# Editing a minibinder against a bacterial iron-containing alcohol dehydrogenase

The binder covered a mostly helical surface of a bacterial iron-containing alcohol dehydrogenase, where leucine, valine, phenylalanine and cysteine side chains lay alongside short loops and a few charged residues. Binding was never measured; all structures and outcomes here were computed predictions.

Target sequence: MPTGGDAQVREAMMLAATQADIAFSNSSVALVHGVSRPIGAHFHIAHGLSNAMLFPAVTAFSVHAAPGRYADCARALGAAAITDGDTAAADKLVDALGSLCRDLAVPTPHDYGIDQDEWNCLTPIMAEQALASGSPANNPVVPTADEILELYSRIYA

Starting binder, 67 residues: DDEEAARVVKQILESFLDFLLPSGLRRPGAVRKLVRLIRRVAEKFPNARFVDEMIDKLFDAADEDDD

The binder's first helix supplied most of the interface. Its Val8, Val9, Ile12, Phe16 and Phe19 formed a nonpolar stripe running from target Cys73 past Phe55 to Leu104 and Pro107. The second helix lay against target Ala76, Leu100, Asp103 and Leu104. Each trial edited the best design so far, called the baseline.

Trial 1. Assessed Asp18Glu, Lys33Glu, Arg40Met and Phe45Met; the binder was predicted to fall far short of the baseline. No reliable bound arrangement emerged. Binder Lys33 had formed a salt bridge with target Asp103, so glutamate may have turned attraction into repulsion, though the other edits could also have contributed.

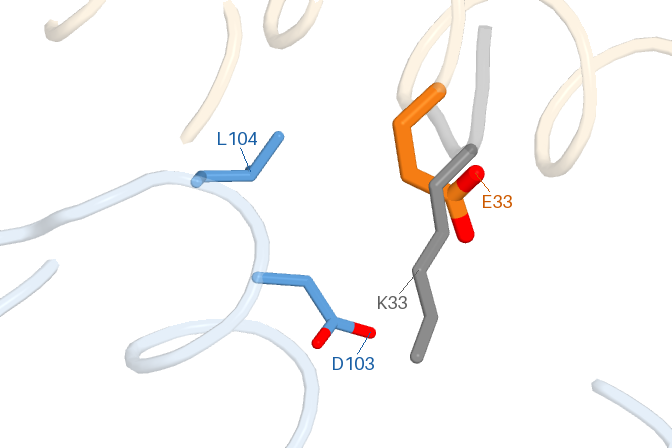
Lys33Glu near target Asp103 and Leu104, with the old side chain gray, the new one orange and target residues blue. Dashes in these pictures mark polar contacts in a single prediction; the text counts only contacts that most of the models share.

Trial 2. Note on Ala30Asn: it left predicted affinity about as it was. Both side chains rested on target Leu104 from the second helix. Hydrogen bonds from binder Ser15 and Arg27 disappeared without evident net cost. Ala30 was retained.

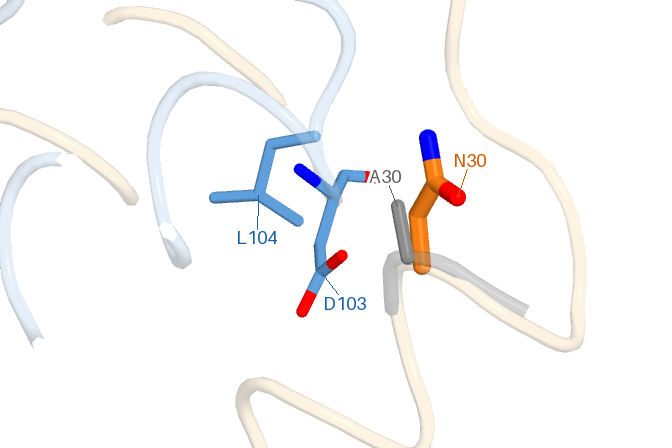
Ala30Asn beside target Asp103 and Leu104.

Trial 3. The variant assessed carried Val9Leu, Ser15Ala, Leu20Tyr and Arg40Phe, and its modelled binding was weaker than the baseline's. Tyr20 reached target Leu104, and Leu9 and Phe40 met target Ala76, but the binder shifted. Position 9 lost target Leu77, and Ala15 could not hydrogen-bond to target Asn51. The added bulk may have displaced the helices.

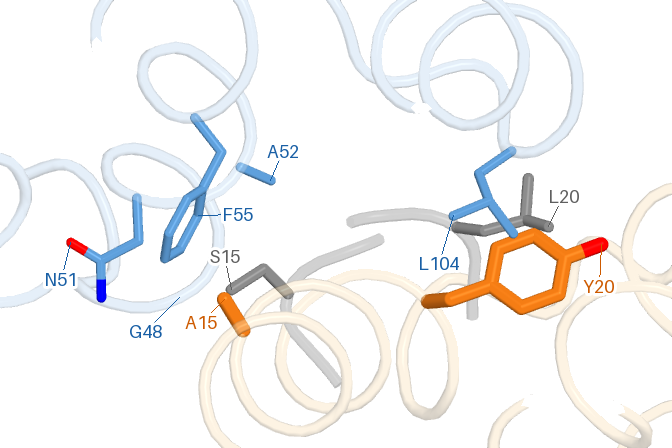
Ser15Ala and Leu20Tyr with target Asn51, Phe55 and Leu104.

Trial 4. With Phe19Tyr, the binder was expected to bind more tightly. This first-helix ring stayed against target Leu49, Leu104, Val106 and Pro107, while gaining hydrogen bonds to the backbone of target Leu104 and Ala105. Tyrosine probably suited the site because its hydroxyl could satisfy backbone polar groups at the edge of a nonpolar patch. The variant became the baseline.

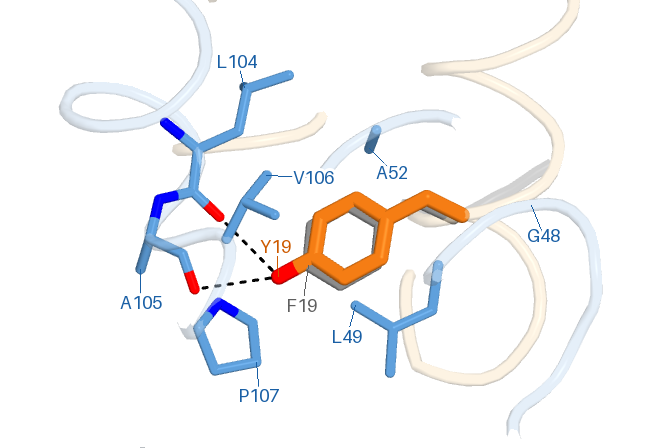
Phe19Tyr among target Leu49, Leu104, Ala105, Val106 and Pro107.

Trial 5. Predicted binding by the Pro22Glu, Lys33Arg and Val51Ile variant surpassed that of the baseline. Late in the first helix, proline had made no lasting contact, whereas Glu22 hydrogen-bonded to the backbone of target Gly48 and Leu49. These lay near the start of a helix, where free amide groups often welcome a carboxylate. Lys33 had only grazed target Asp103 in the baseline; Arg33 formed a salt bridge with it and lay against target Leu100 and Leu104. Ile51, in the third helix, stayed clear of the interface. The contributions could not be separated, and all three edits were carried forward.

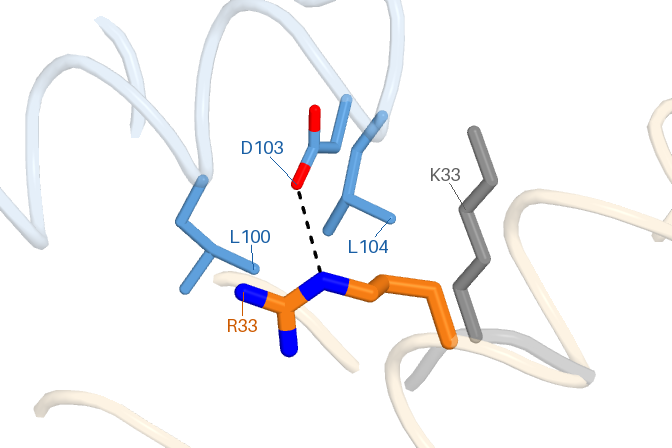
Lys33Arg with target Leu100, Asp103 and Leu104.

Trial 6. Assessed Glu4Lys, Tyr19Ile and Arg27Trp; the binder greatly underperformed the baseline in the prediction. Lys4 put a positive charge beside target Arg69. Ile19 lost the tyrosine's hydrogen bonds and its packing with target Leu104, Val106 and Pro107, while Trp27 in the binder's loop gave up target Ala105. Repulsion and lost packing were both plausible causes.

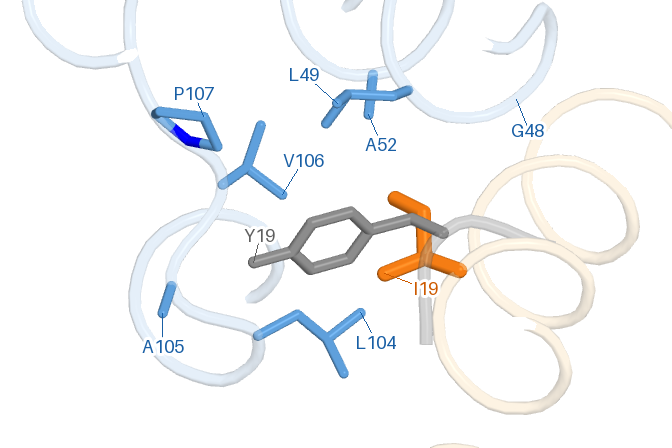
Tyr19Ile with target Gly48, Leu49 and Leu104 through Pro107.

Trial 7. Note on Ser15Arg, Ala30Gly and Leu37Ala: they sharply weakened predicted affinity. The binder could not be placed with confidence. Arginine may have been too large for the serine's place against target Asn51 and Phe55, and the other edits trimmed side chains that had covered target Leu77, Leu100 and Leu104.

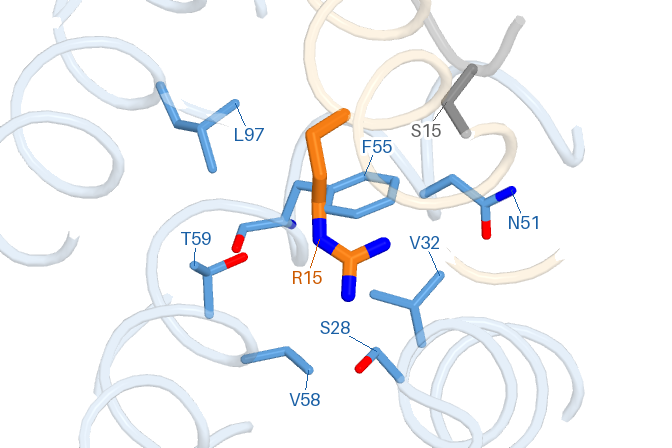
Ser15Arg laid onto the earlier design's pose, near target Asn51 and Phe55.

Trial 8. The variant examined combined Asp1Tyr, Ser15His and Phe16Leu, and its computed binding was far weaker than the baseline's. Tyr1 hydrogen-bonded to the backbone of target Arg75, and His15 bonded to target His33 in place of Asn51. Leu16, however, no longer reached target Cys101 or Val106, suggesting an underfilled hydrophobic pocket. Binder Lys44 and Phe45 also came away from target Ala76.

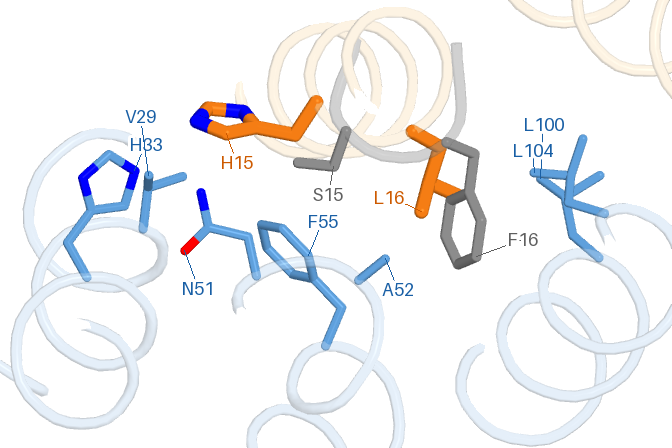
Phe16Leu and Ser15His with target His33, Phe55, Leu100 and Leu104.

Trial 9. With Ala30Phe, the binder was expected to bind about as tightly. The ring kept target Leu104 and added Ala105, but binder Arg27 lost that same alanine, perhaps an even exchange. The edit was not kept.

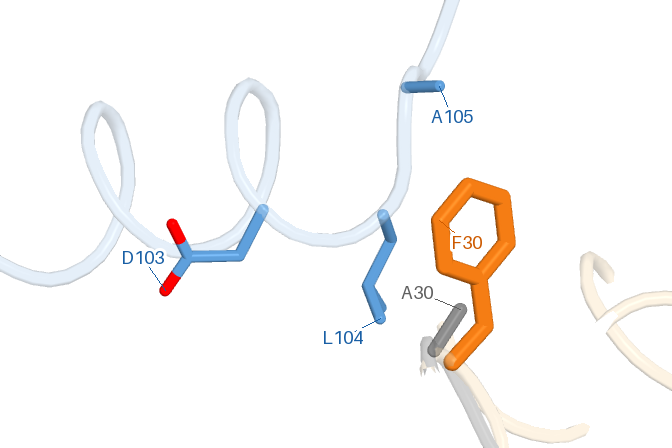
Ala30Phe beside target Asp103, Leu104 and Ala105.

Trial 10. Modelled binding by the Val8Thr, Leu13Phe and Glu22Tyr variant trailed far behind that of the baseline. With no dependable complex to inspect, only the old contacts offered clues. Tyr22 removed the carboxylate facing the backbone of target Gly48 and Leu49, and Thr8 introduced a hydroxyl where valine had met target Val29 and Cys73.

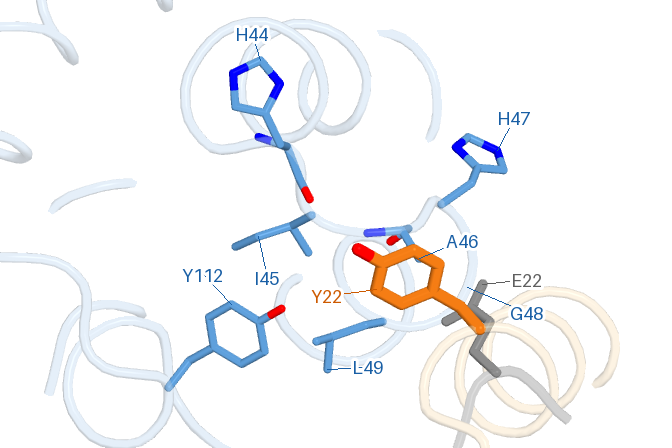
Glu22Tyr laid onto the earlier design's pose, near target Ala46, Gly48 and Leu49.

Trial 11. Assessed Glu4Ile, Phe16Pro, Tyr19Phe and Arg40Leu; the binder was predicted to perform far below the baseline. Its placement was uncertain. Proline removed the ring that had sat against target Leu100, Cys101 and Val106 and probably distorted the first helix, while Phe19 lacked the hydroxyl gained in trial 4.

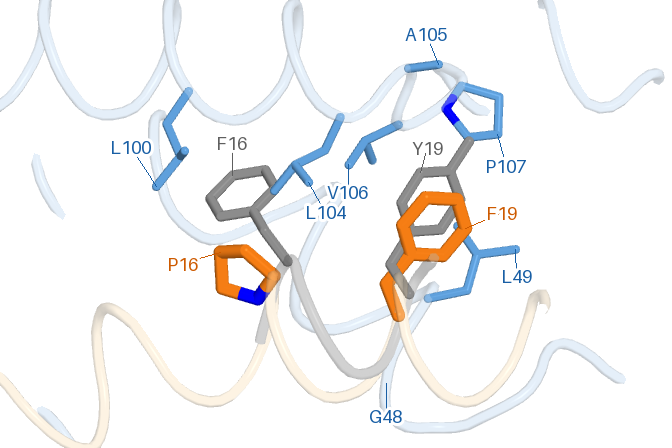
Tyr19Phe and Phe16Pro with target Leu49, Leu100, Leu104 and Val106.

Trial 12. Note on Arg7Asn: computed affinity stayed essentially unchanged. In the baseline this first-helix arginine had no persistent partner, and asparagine only brushed target Val29, so little seemed lost or gained. The baseline stood.

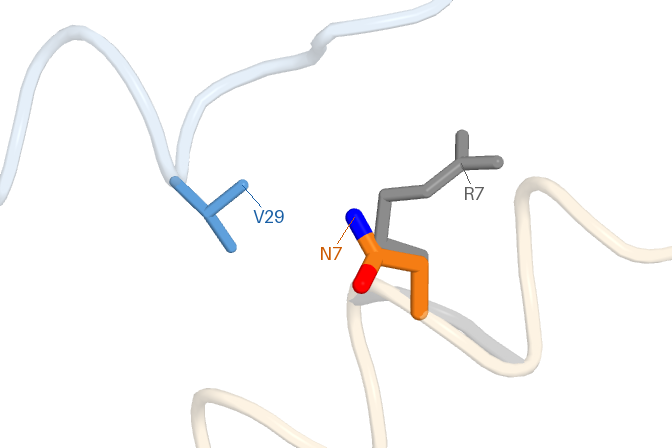
Arg7Asn near target Val29.

Trial 13. This variant carried Ile12Val, Ser15Tyr and Asp18Thr, and its predicted binding was weaker than the baseline's. Tyr15 added contact with target Val29 and a hydrogen bond to target His33, and Thr18 met target Gly48. The shorter Val12 lost target Leu97. That loss may have outweighed the gains, but the contacts gave no clear explanation.

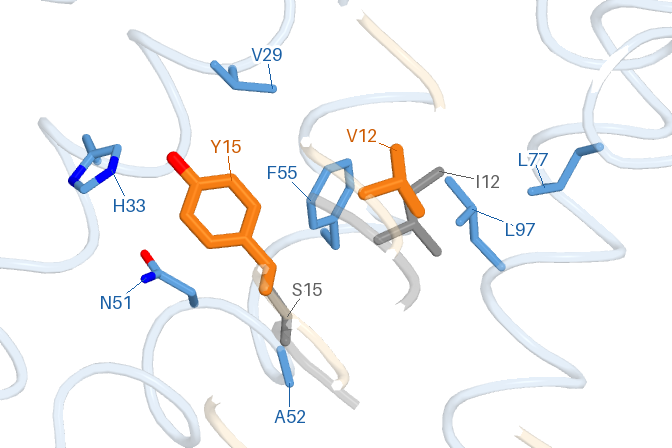
Ser15Tyr and Ile12Val with target Val29, His33, Phe55 and Leu97.

Trial 14. With Gln11Glu, Phe16Ile and Tyr19Gln, the binder was expected to bind much less tightly. No convincing complex was obtained. Both aromatic rings that had lain against target Leu104 and Val106 were gone, a likely cause, although Glu11 might also have disturbed the glutamine's hydrogen bond to target His33.

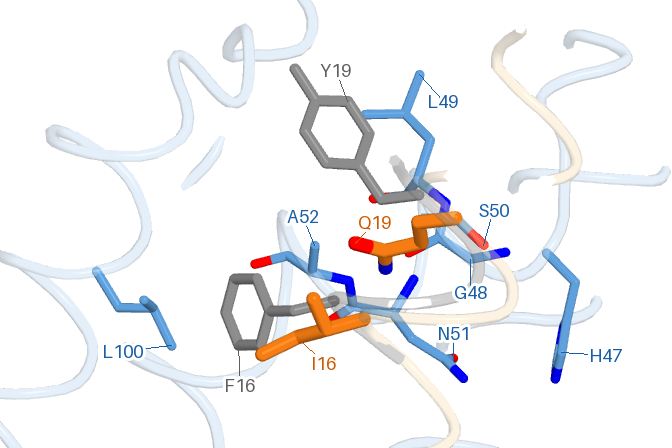
Tyr19Gln and Phe16Ile laid onto the earlier design's pose, near target Leu49, Ala52 and Leu100.

Trial 15. Computed binding by the Asp18Glu, Tyr19Ile and Arg33Tyr variant lagged far behind that of the baseline. Again the bound position was unresolved. Asp18 had scarcely met the target, so the likelier costs were losing Tyr19's ring and hydrogen bonds and Arg33's salt bridge to target Asp103.

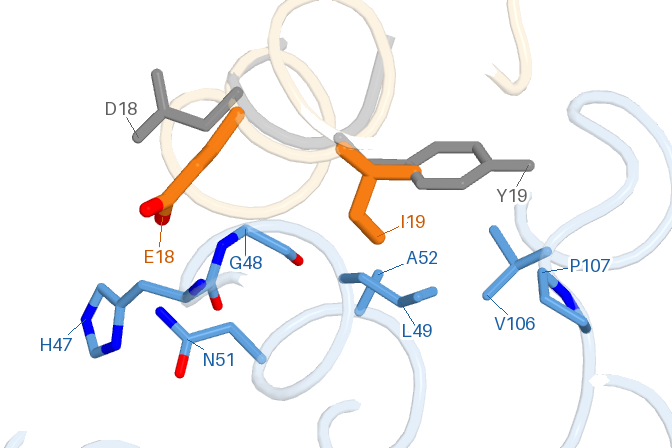
Tyr19Ile and Asp18Glu laid onto the earlier design's pose, near target Gly48, Leu49 and Pro107.

Trial 16. Assessed Val8Ile, Ile12Phe, Glu22Arg and Arg33Gln; the binder was predicted to underperform the baseline. Ile8 reached target Tyr70 and Phe12 reached target Leu93, and the binder moved. Arg22 lost the backbone hydrogen bonds to target Gly48 and Leu49, while Gln33 held target Asp103 by a hydrogen bond instead of a salt bridge. Broader packing apparently did not compensate.

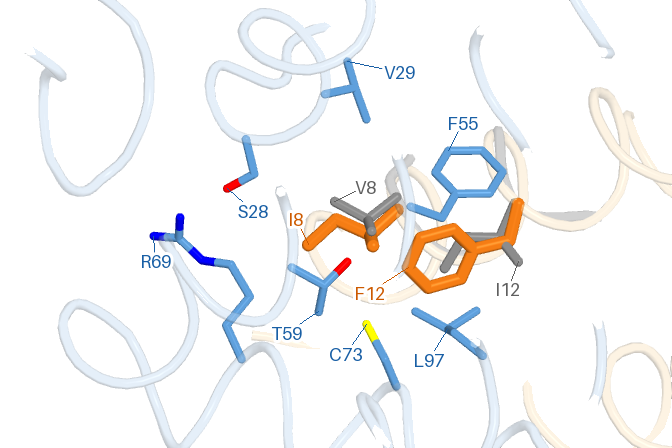
Val8Ile and Ile12Phe near target Phe55, Cys73 and Leu97, with the old binder laid onto the new pose.

Trial 17. Note on Arg7Tyr, Ser15Ala, Leu20Val and Arg27Ile: they improved predicted affinity. Tyr7 settled on target Val29, and Val20 and Ile27 on target Leu104. Ala15 gave up the hydrogen bond to target Asn51 but stayed against it and Phe55. Better nonpolar coverage may explain the gain, though no edit was isolated. All four were kept.

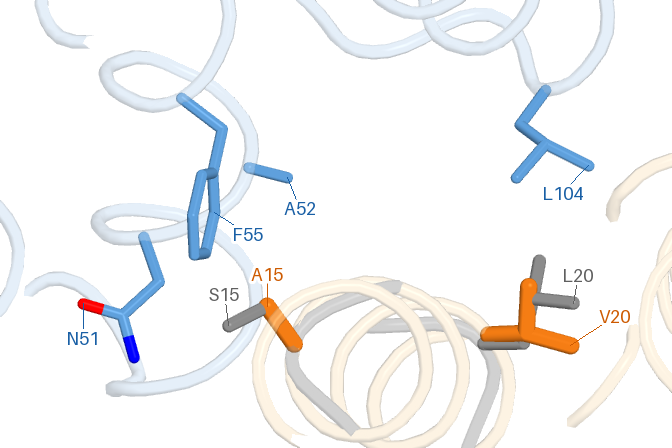
Ser15Ala and Leu20Val with target Asn51, Phe55 and Leu104.

The trial 17 design was the best overall, with a confidently modelled interface and predicted binding far better than the start's. It carried Arg7Tyr, Ser15Ala, Phe19Tyr, Leu20Val, Pro22Glu, Arg27Ile, Lys33Arg and Val51Ile.

Final sequence: DDEEAAYVVKQILEAFLDYVLESGLRIPGAVRRLVRLIRRVAEKFPNARFIDEMIDKLFDAADEDDD

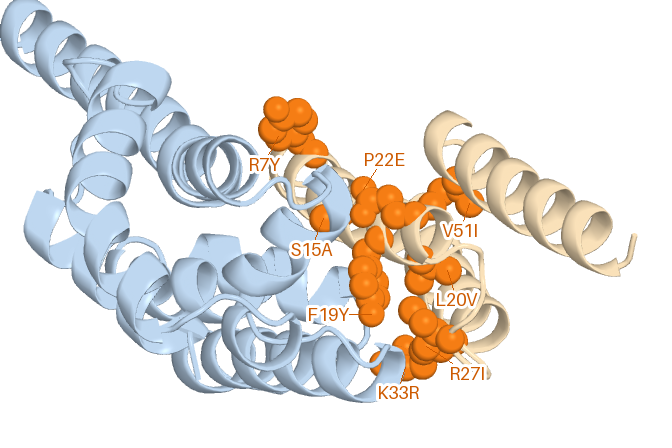
The final complex, with the target pale blue, the binder pale orange and side chains that differ from the start as orange spheres.

The predictions favored a nonpolar helical face, with binder Val8, Val9 and Ile12 over target Cys73, Leu77, Phe55 and Leu97, and binder Phe16 among target Leu100, Cys101, Leu104 and Val106. Around it they favored three polar anchors: Tyr19 on the backbone of target Leu104 and Ala105, Glu22 on the backbone of target Gly48 and Leu49, and Arg33 opposite target Asp103. Only the tyrosine's benefit was shown by a single edit. The best design also had a small residue at binder position 15, an aromatic at 7 and branched nonpolar side chains at 20 and 27, while position 30 had tolerated both polar and bulky replacements.

The predictions argued against removing the rings at binder positions 16 and 19, enlarging 15, resizing 9 or 12, dropping the negative charge at 22 or the positive charge at 33, and placing a positive charge at 4 beside target Arg69. Each of these cautions was inferred from edits made in combination.